# Reading an antibody interface with a YlxR domain-containing protein

Target, a bacterial YlxR domain-containing protein: MAKTRHIPERRCVACGQKLPKRDLIRVVRTPQGTVTVDPTGKGAGRGAYICTSSDCWSKGLSKGNLDRSLAVSISAEDRDRILDFYRQHVSGTTVTTQ

Starting antibody Fv: VH: QVQLVQSGAEVKKPGSSVKVSCKASGYDINDYSINWVRQAPGQGLEYLGIITVLLGLINYNEKFKGRVTITADKSTSTAYMELSSLRSEDTAVYYCARFSLPSRSSKDYTAVWGQGTMVTVSS VL: DVVMTQSPLSLPVTLGQPASISCRSSQSLLNGDGYNYLYWFQQRPGQSPRRLIYQASNRDSGVPDRFSGSGSGTDFTLKISRVEAEDVGVYYCMQTLQPPFTFGQGTKLEIK

A model of the two together, with the target as the first chain:
Amino acid sequence: MAKTRHIPERRCVACGQKLPKRDLIRVVRTPQGTVTVDPTGKGAGRGAYICTSSDCWSKGLSKGNLDRSLAVSISAEDRDRILDFYRQHVSGTTVTTQ
Amino acid sequence: QVQLVQSGAEVKKPGSSVKVSCKASGYDINDYSINWVRQAPGQGLEYLGIITVLLGLINYNEKFKGRVTITADKSTSTAYMELSSLRSEDTAVYYCARFSLPSRSSKDYTAVWGQGTMVTVSS
Amino acid sequence: DVVMTQSPLSLPVTLGQPASISCRSSQSLLNGDGYNYLYWFQQRPGQSPRRLIYQASNRDSGVPDRFSGSGSGTDFTLKISRVEAEDVGVYYCMQTLQPPFTFGQGTKLEIK
Repeated sequence: MAKTRHIPERRCVACGQKLPKRDLIRVVRTPQGTVTVDPTGKGAGRGAYICTSSDCWSKGLSKGNLDRSLAVSISAEDRDRILDFYRQHVSGTTVTTQ
Repeated sequence: QVQLVQSGAEVKKPGSSVKVSCKASGYDINDYSINWVRQAPGQGLEYLGIITVLLGLINYNEKFKGRVTITADKSTSTAYMELSSLRSEDTAVYYCARFSLPSRSSKDYTAVWGQGTMVTVSS
Repeated sequence: DVVMTQSPLSLPVTLGQPASISCRSSQSLLNGDGYNYLYWFQQRPGQSPRRLIYQASNRDSGVPDRFSGSGSGTDFTLKISRVEAEDVGVYYCMQTLQPPFTFGQGTKLEIK
């Protein structure tokens, strides 16, 4: 029987659920102050994590949860880009492991 | 030009497996999700699952009780759907499809379907 | 799973006349971002499906303006203002909010 690997966990900024980091999407405030999705998880800057739930992305972007977590007022341009990323890549997906 | 080109028709026996390929051209498979859908003869569309290669995210329709496996190979720009423990009711045309939406960063938002792969399950 | 119910399932139409197809979802498709997560597809005989409408009301590129989508929440409609011969086929709605994505049963449009 193979040993279970330790998987780092983070909390979703919207719902507070503790999940494996690989099952969450990182959004980063870069040192330049732009806010963007960080698909690799390696982008420089302050990060926050959101699960794949449509409700969490709605809350994270529309209720200001992400703004508070990143200590920034997210610009309209950055917000539109992040929502486009959600609709294009995240909508309809779940974690890769069961 | 954006295309999804699928592997050819297959005839399979009950209890075996089939693996359908879907090659993306004209775009980077990493930029869009690939959906899998099937249609039994004379019937409606049935959703199988989705892969987002960029994020390593997959969702399966649990109706298939773990018989569906969806994978992708970035180096060949190809997605795969494997259906195991085949039954006669799995006889269908299997489609891959990209359901992209317009965004600020992408002019190429066209929904694209593969040509379909007929899978016939018979003894 | 979100259940999608189309009506009618069979729709004979005279050329040049309007057609209307209803799609109802068992759950609201209006997300907190203000969009309805609903697509409409057309499948002509012997062909792969083609998306006509995304987000309930937006036409895809190259879709004629005689096609329009409307509705919000749980009730959606696809309308064809003047049916043409090439419109023969089966029309499907699909919800894209809650995995797994689900389709309506389809509406077969025929010229009578």

The starting antibody sits on the target helix that carries D80 through V90 and on the loop-like tail that follows it. CDR-H2 also reaches a hydrophobic patch formed by target I25, P39 and F85. All structures and binding effects described here come from computation rather than measurement.

Residues are numbered sequentially along each chain, not by an antibody convention. Each step makes one mutation in the current lead, the best design so far, and is compared with it.

## CDR-H2 and the target's tail

Q: Heavy-chain T52 rests against target H89 and hydrogen-bonds to its backbone. What does T52D do?

A: Computed binding goes down sharply, and the starting design remains the lead. The variant cannot be placed reliably on the target. Aspartate probably fits poorly because it lacks threonine's hydroxyl donor and methyl group and brings a charge close to the target backbone.

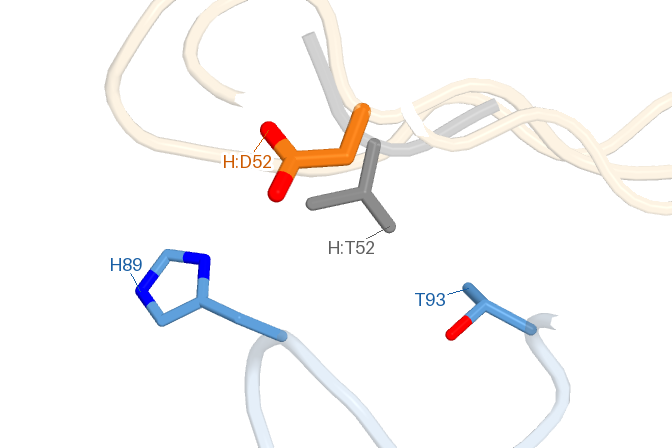
Heavy-chain T52D is overlaid on the earlier pose, with the old side chain in gray, the new one in orange and target H89 and T93 in blue. In every panel, a dashed line is a polar contact in that particular model; some don't hold up in repeat predictions, and the text doesn't count them.

Q: Heavy-chain L57 lies against target T93 and V95. How does L57S compare?

A: Predicted affinity is about the same, so leucine stays. The antibody adopts a different pose, in which serine hydrogen-bonds to target D67 and R79. Because the pose shifts, the tie says little about how serine would suit the original site.

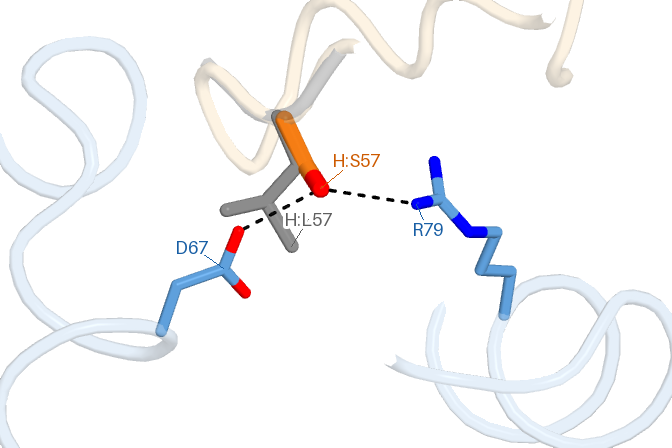
Heavy-chain L57S appears beside target D67 and R79, with the old binder superimposed on the new pose.

## The light-chain loops

Q: Light-chain D33, in CDR-L1, forms a salt bridge with target R87. What follows from D33F?

A: The mutation is expected to hurt badly and is dropped. No dependable binding pose emerges. Phenylalanine cannot balance arginine's positive charge, so losing the salt bridge is a likely cause, perhaps compounded by the ring's bulk.

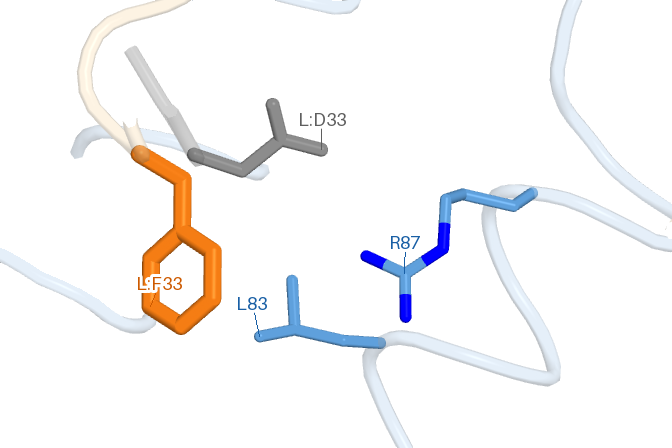
Light-chain D33F is placed on the earlier pose near target L83 and R87.

Q: Next door, light-chain G32 only grazes target S58. What happens with G32L?

A: Predicted affinity is far lower, and the current lead stands. The variant's placement is too uncertain to read contacts from. The branched side chain may fit awkwardly against the target or disturb the loop.

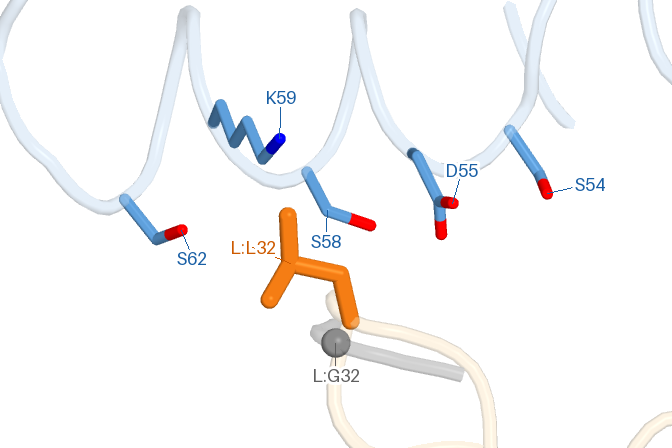
Light-chain G32L is overlaid on the earlier pose beside target S54, D55, S58, K59 and S62.

Q: Light-chain P99, in CDR-L3, sits against G92 in the target's tail. What is the effect of P99N?

A: Computed binding holds roughly level, and the mutation is not kept. Asparagine maintains the contact with target G92, while the backbone of heavy-chain D31 loses its hydrogen bond to target H89. The proline ring itself seems dispensable.

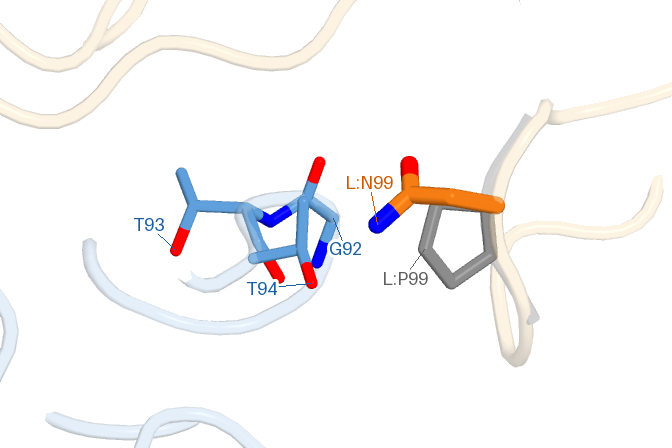
Light-chain P99N is shown with target G92, T93 and T94.

Q: How does light-chain P99L, which replaces the same proline on target G92 with leucine, fare?

A: It underperforms in silico and is set aside. The complex has no trustworthy pose. Since the similarly sized asparagine is tolerated, a branched, wholly nonpolar side chain may be a poor partner for the tail's backbone and threonines.

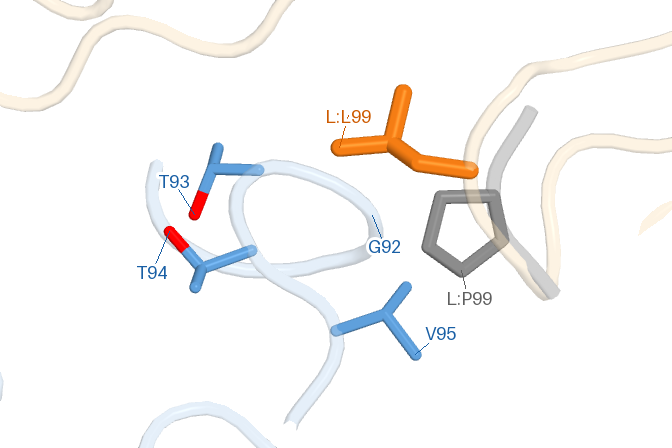
Light-chain P99L is shown with target G92 through V95.

## Loops facing the target's helices

Q: Heavy-chain F99, in CDR-H3, has only marginal contact with target Q88. What does F99V change?

A: Computed binding goes down, so phenylalanine stays. Valine makes no consistent target contact, and heavy-chain L55 loses its packing against target I25. The ring may support the surrounding antibody loops, which would let it matter with little direct contact.

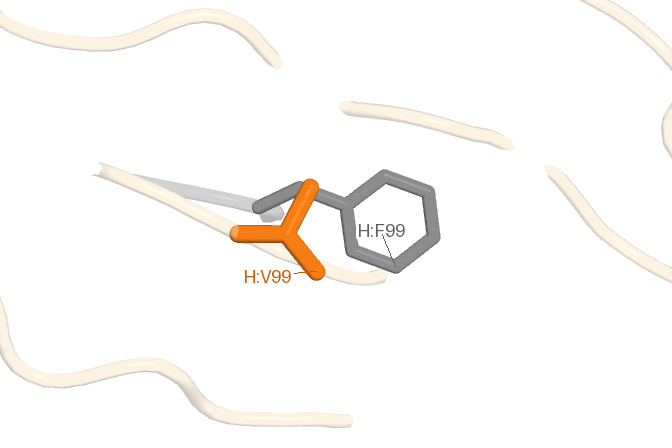
Heavy-chain F99V is shown with no target residue near enough to draw.

Q: Light-chain G32 still just brushes target S58. What comes of G32F?

A: Predicted affinity is higher, and this variant becomes the current lead. The ring packs against target W57, S58, L83 and Y86. Light-chain N31 gains a hydrogen bond to target S54, while the backbones of heavy-chain D31 and light-chain T96 lose theirs to target H89 and S91, respectively. Given leucine's result here, hydrophobicity alone is an unlikely explanation. A flat ring probably matches this partly aromatic surface in a way that a branched chain cannot.

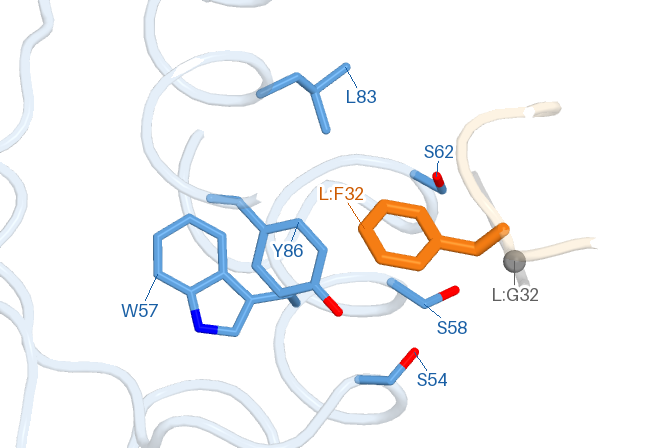
Light-chain G32F is shown among target S54, W57, S58, S62, L83 and Y86.

Q: Heavy-chain L101, in CDR-H3, leans on target R87, and its backbone hydrogen-bonds to target Q88. How does L101N perform?

A: It is expected to reduce affinity and is not adopted. Both interactions give way to a faint touch on target Q88. Arginine has a hydrocarbon stem beneath its charged tip, which leucine probably covers better than a polar amide does.

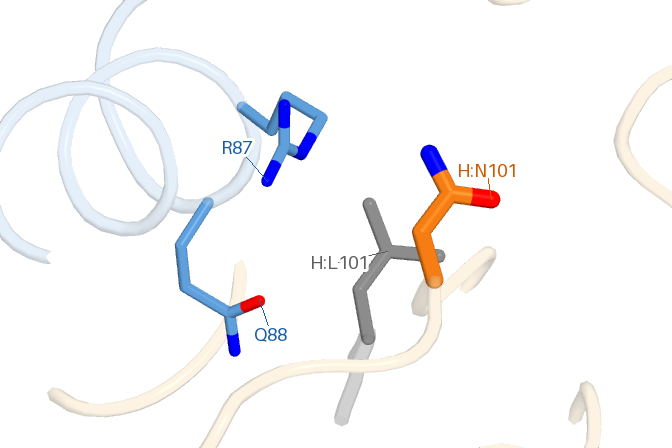
Heavy-chain L101N is shown beside target R87 and Q88.

Q: What about heavy-chain L101T, at the same contact with target R87 and Q88?

A: Predicted affinity is lower here too, and leucine remains. Threonine scarcely reaches target Q88. Elsewhere, heavy-chain S33 gains a hydrogen bond to the backbone of target Q88, and heavy-chain L57 meets target T52, apparently without making up the loss. Both replacements suggest that this position needs nonpolar reach.

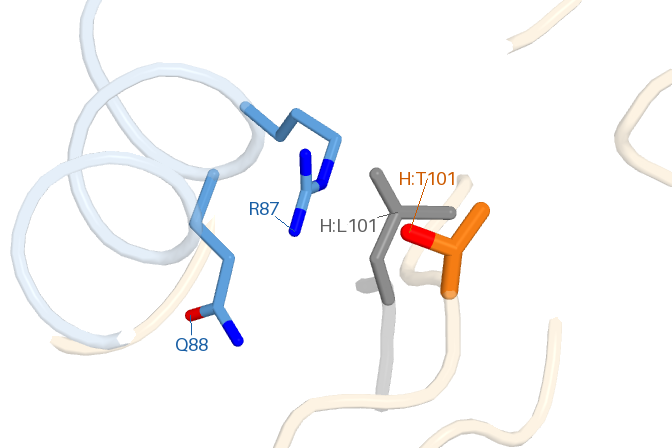
Heavy-chain L101T is shown beside target R87 and Q88.

Q: Heavy-chain S33, in CDR-H1, lightly touches target Q88. What does S33P bring?

A: Computed binding goes up, and the mutation joins light-chain G32F in the current lead. Proline only skims target Q88 and H89, so the contacts do not explain the gain. It may hold the loop in a favorable shape by restricting the backbone.

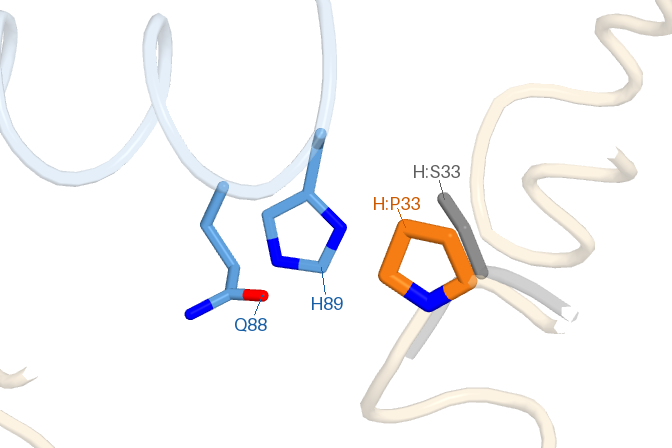
Heavy-chain S33P is shown near target Q88 and H89.

Q: Heavy-chain S103, in CDR-H3, sits against target D84. Does S103T alter the picture?

A: The two designs are about even in silico, and serine is retained. Threonine makes the same contact, and its extra methyl group appears to add little.

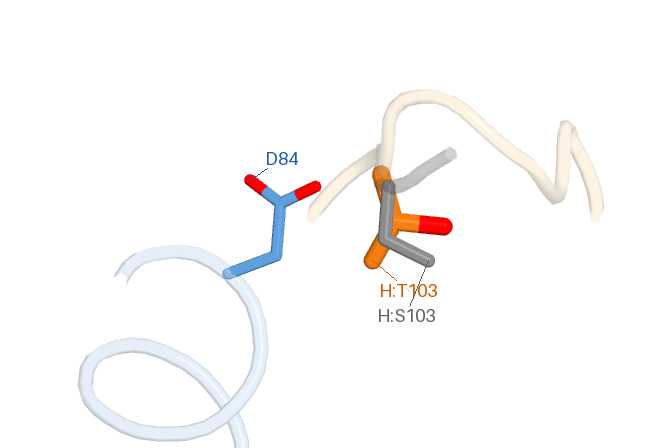
Heavy-chain S103T is shown next to target D84.

## The tail and the nearby hydrophobic patch

Q: In the current lead, heavy-chain N59 of CDR-H2 has only glancing contact with target G92 through V95. What does N59Y do?

A: Predicted affinity is essentially unchanged, so asparagine stays. Tyrosine settles against target T93, but the tail may offer too little nonpolar surface to reward a large ring.

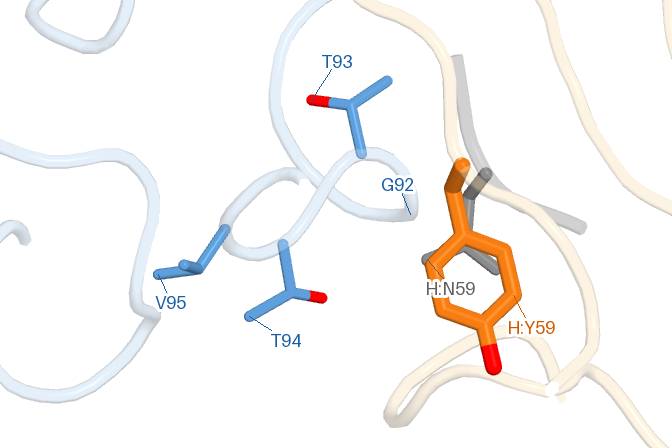
Heavy-chain N59Y is shown along target G92 through V95.

Q: Light-chain P99 still rests on target G92. How does P99Q compare?

A: It outperforms the current lead in silico and is carried forward. Glutamine keeps the packing and adds a backbone-to-backbone hydrogen bond with target G92, and heavy-chain N59 gains a hydrogen bond to target T94. Meanwhile, heavy-chain I50 and L57 come off target T93, and light-chain F101 comes off target G92.

Replacing proline frees a backbone NH to donate a hydrogen bond. Yet asparagine and leucine also have that NH and brought no gain, so glutamine's longer polar side chain may matter as well. Those variants were made in an earlier lead, which limits the comparison.

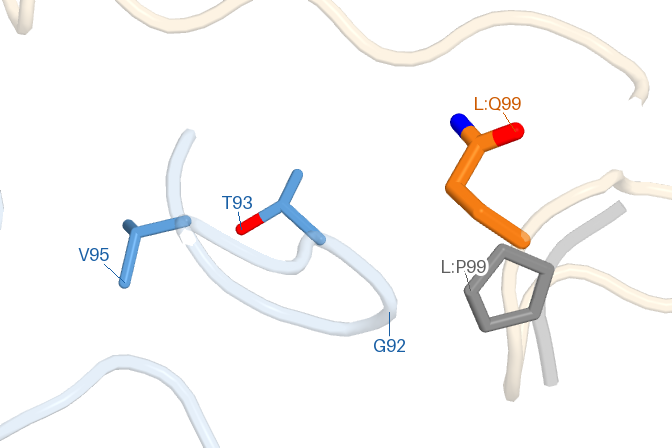
Light-chain P99Q is shown with target G92, T93 and V95.

Q: Heavy-chain L55, in CDR-H2, nestles among target I25, P39, F85 and H89. What is the result of L55K?

A: The mutation is expected to hurt, and leucine is kept. Lysine hydrogen-bonds to the backbones of target R22 and L24 but retains only I25 from the old packing. Elsewhere, hydrogen bonds form to target H89 and G92, while heavy-chain P33 loses packing on target H89 and heavy-chain N59 loses contacts with target T93 and the T94 backbone. The new polar bonds probably cannot repay the cost of putting a charge in a hydrophobic patch.

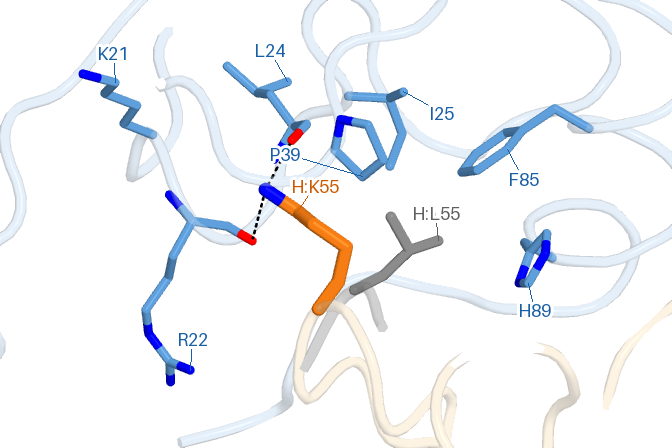
Heavy-chain L55K is shown among target K21, R22, L24, I25, P39, F85 and H89.

## CDR-L1 and CDR-H3 on the helical surface

Q: Light-chain F32 covers target W57, S58, L83 and Y86. What happens with F32G?

A: Computed binding goes down steeply, so phenylalanine remains. Glycine leaves just a trace of contact with target S58. Heavy-chain P33 loses its packing on target H89, and light-chain N31 its hydrogen bond to target Y86. Light-chain Y37 picks up target Y86, and the light-chain T96 backbone bonds to target S91. These gains appear too small to replace the surface that the ring buries.

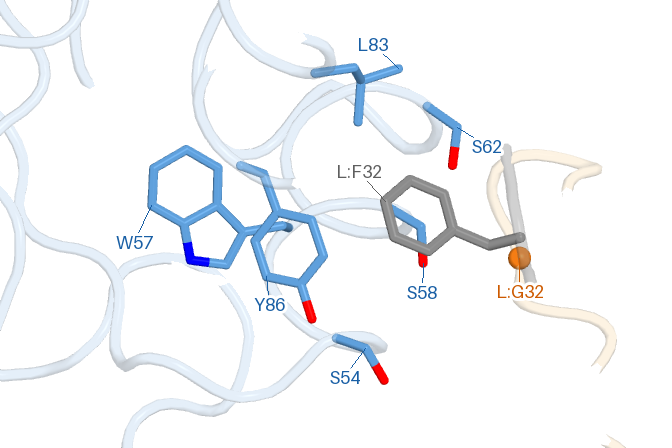
Light-chain F32G is shown among target S54, W57, S58, S62, L83 and Y86.

Q: Heavy-chain R104 packs against target D80 and forms a salt bridge with it, while its backbone hydrogen-bonds to target D84. How does R104H fare?

A: Predicted affinity is much the same, and arginine stays. Histidine keeps the packing and the backbone bond, and trades the salt bridge for packing and further hydrogen bonding with target D84. The exchange seems to roughly balance.

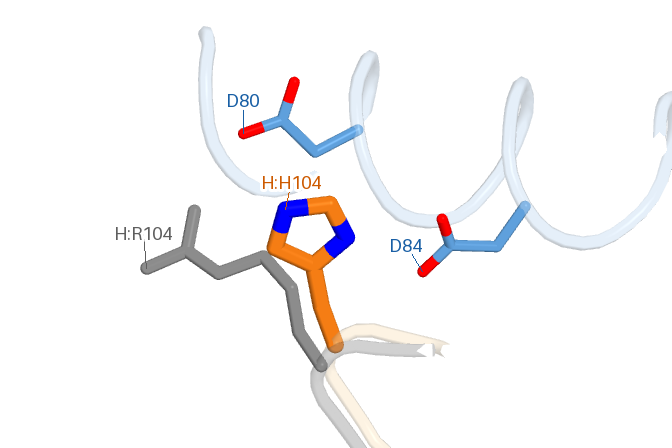
Heavy-chain R104H is shown beside target D80 and D84.

## The whole interface

The best design overall carries heavy-chain S33P with light-chain G32F and P99Q. Its predicted affinity is far higher than that of the starting design, and its interface is modelled with confidence.

Its sequence: VH: QVQLVQSGAEVKKPGSSVKVSCKASGYDINDYPINWVRQAPGQGLEYLGIITVLLGLINYNEKFKGRVTITADKSTSTAYMELSSLRSEDTAVYYCARFSLPSRSSKDYTAVWGQGTMVTVSS VL: DVVMTQSPLSLPVTLGQPASISCRSSQSLLNFDGYNYLYWFQQRPGQSPRRLIYQASNRDSGVPDRFSGSGSGTDFTLKISRVEAEDVGVYYCMQTLQQPFTFGQGTKLEIK

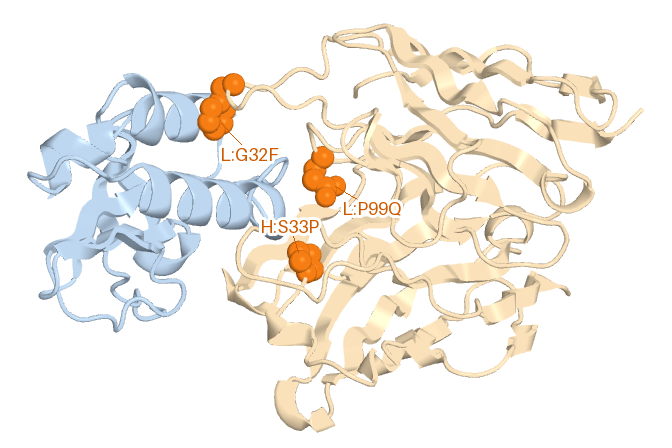
The whole final complex shows the target in pale blue and the antibody in pale orange, with side chains that differ from the start as orange spheres.

## What this target wants from a binder

The predictions favor well-matched nonpolar side chains on the target's hydrophobic patches. Light-chain 32 calls for a flat aromatic ring against target W57, S58, L83 and Y86. Heavy-chain 55 calls for leucine against target I25, P39, F85 and H89, with heavy-chain L54 packing alongside.

Around target R87, they favor a negative charge at light-chain 33 and leucine at heavy-chain 101, accompanied by light-chain Y35 and Y37. At the tail, they favor glutamine at light-chain 99, pairing backbone to backbone with target G92. Proline at heavy-chain 33 and phenylalanine at heavy-chain 99 are also preferred, possibly for loop shape. There is more latitude at heavy-chain 59, 103 and 104, where tyrosine, threonine and histidine, respectively, leave computed binding about level.

The predictions argue against aspartate at heavy-chain 52, lysine at heavy-chain 55, valine at heavy-chain 99 and short polar residues at heavy-chain 101. On the light chain, they disfavor glycine or leucine at 32, phenylalanine in place of the salt bridge at 33, and leucine at 99. Added hydrophobic bulk is expected to help only where its shape suits the surface it meets.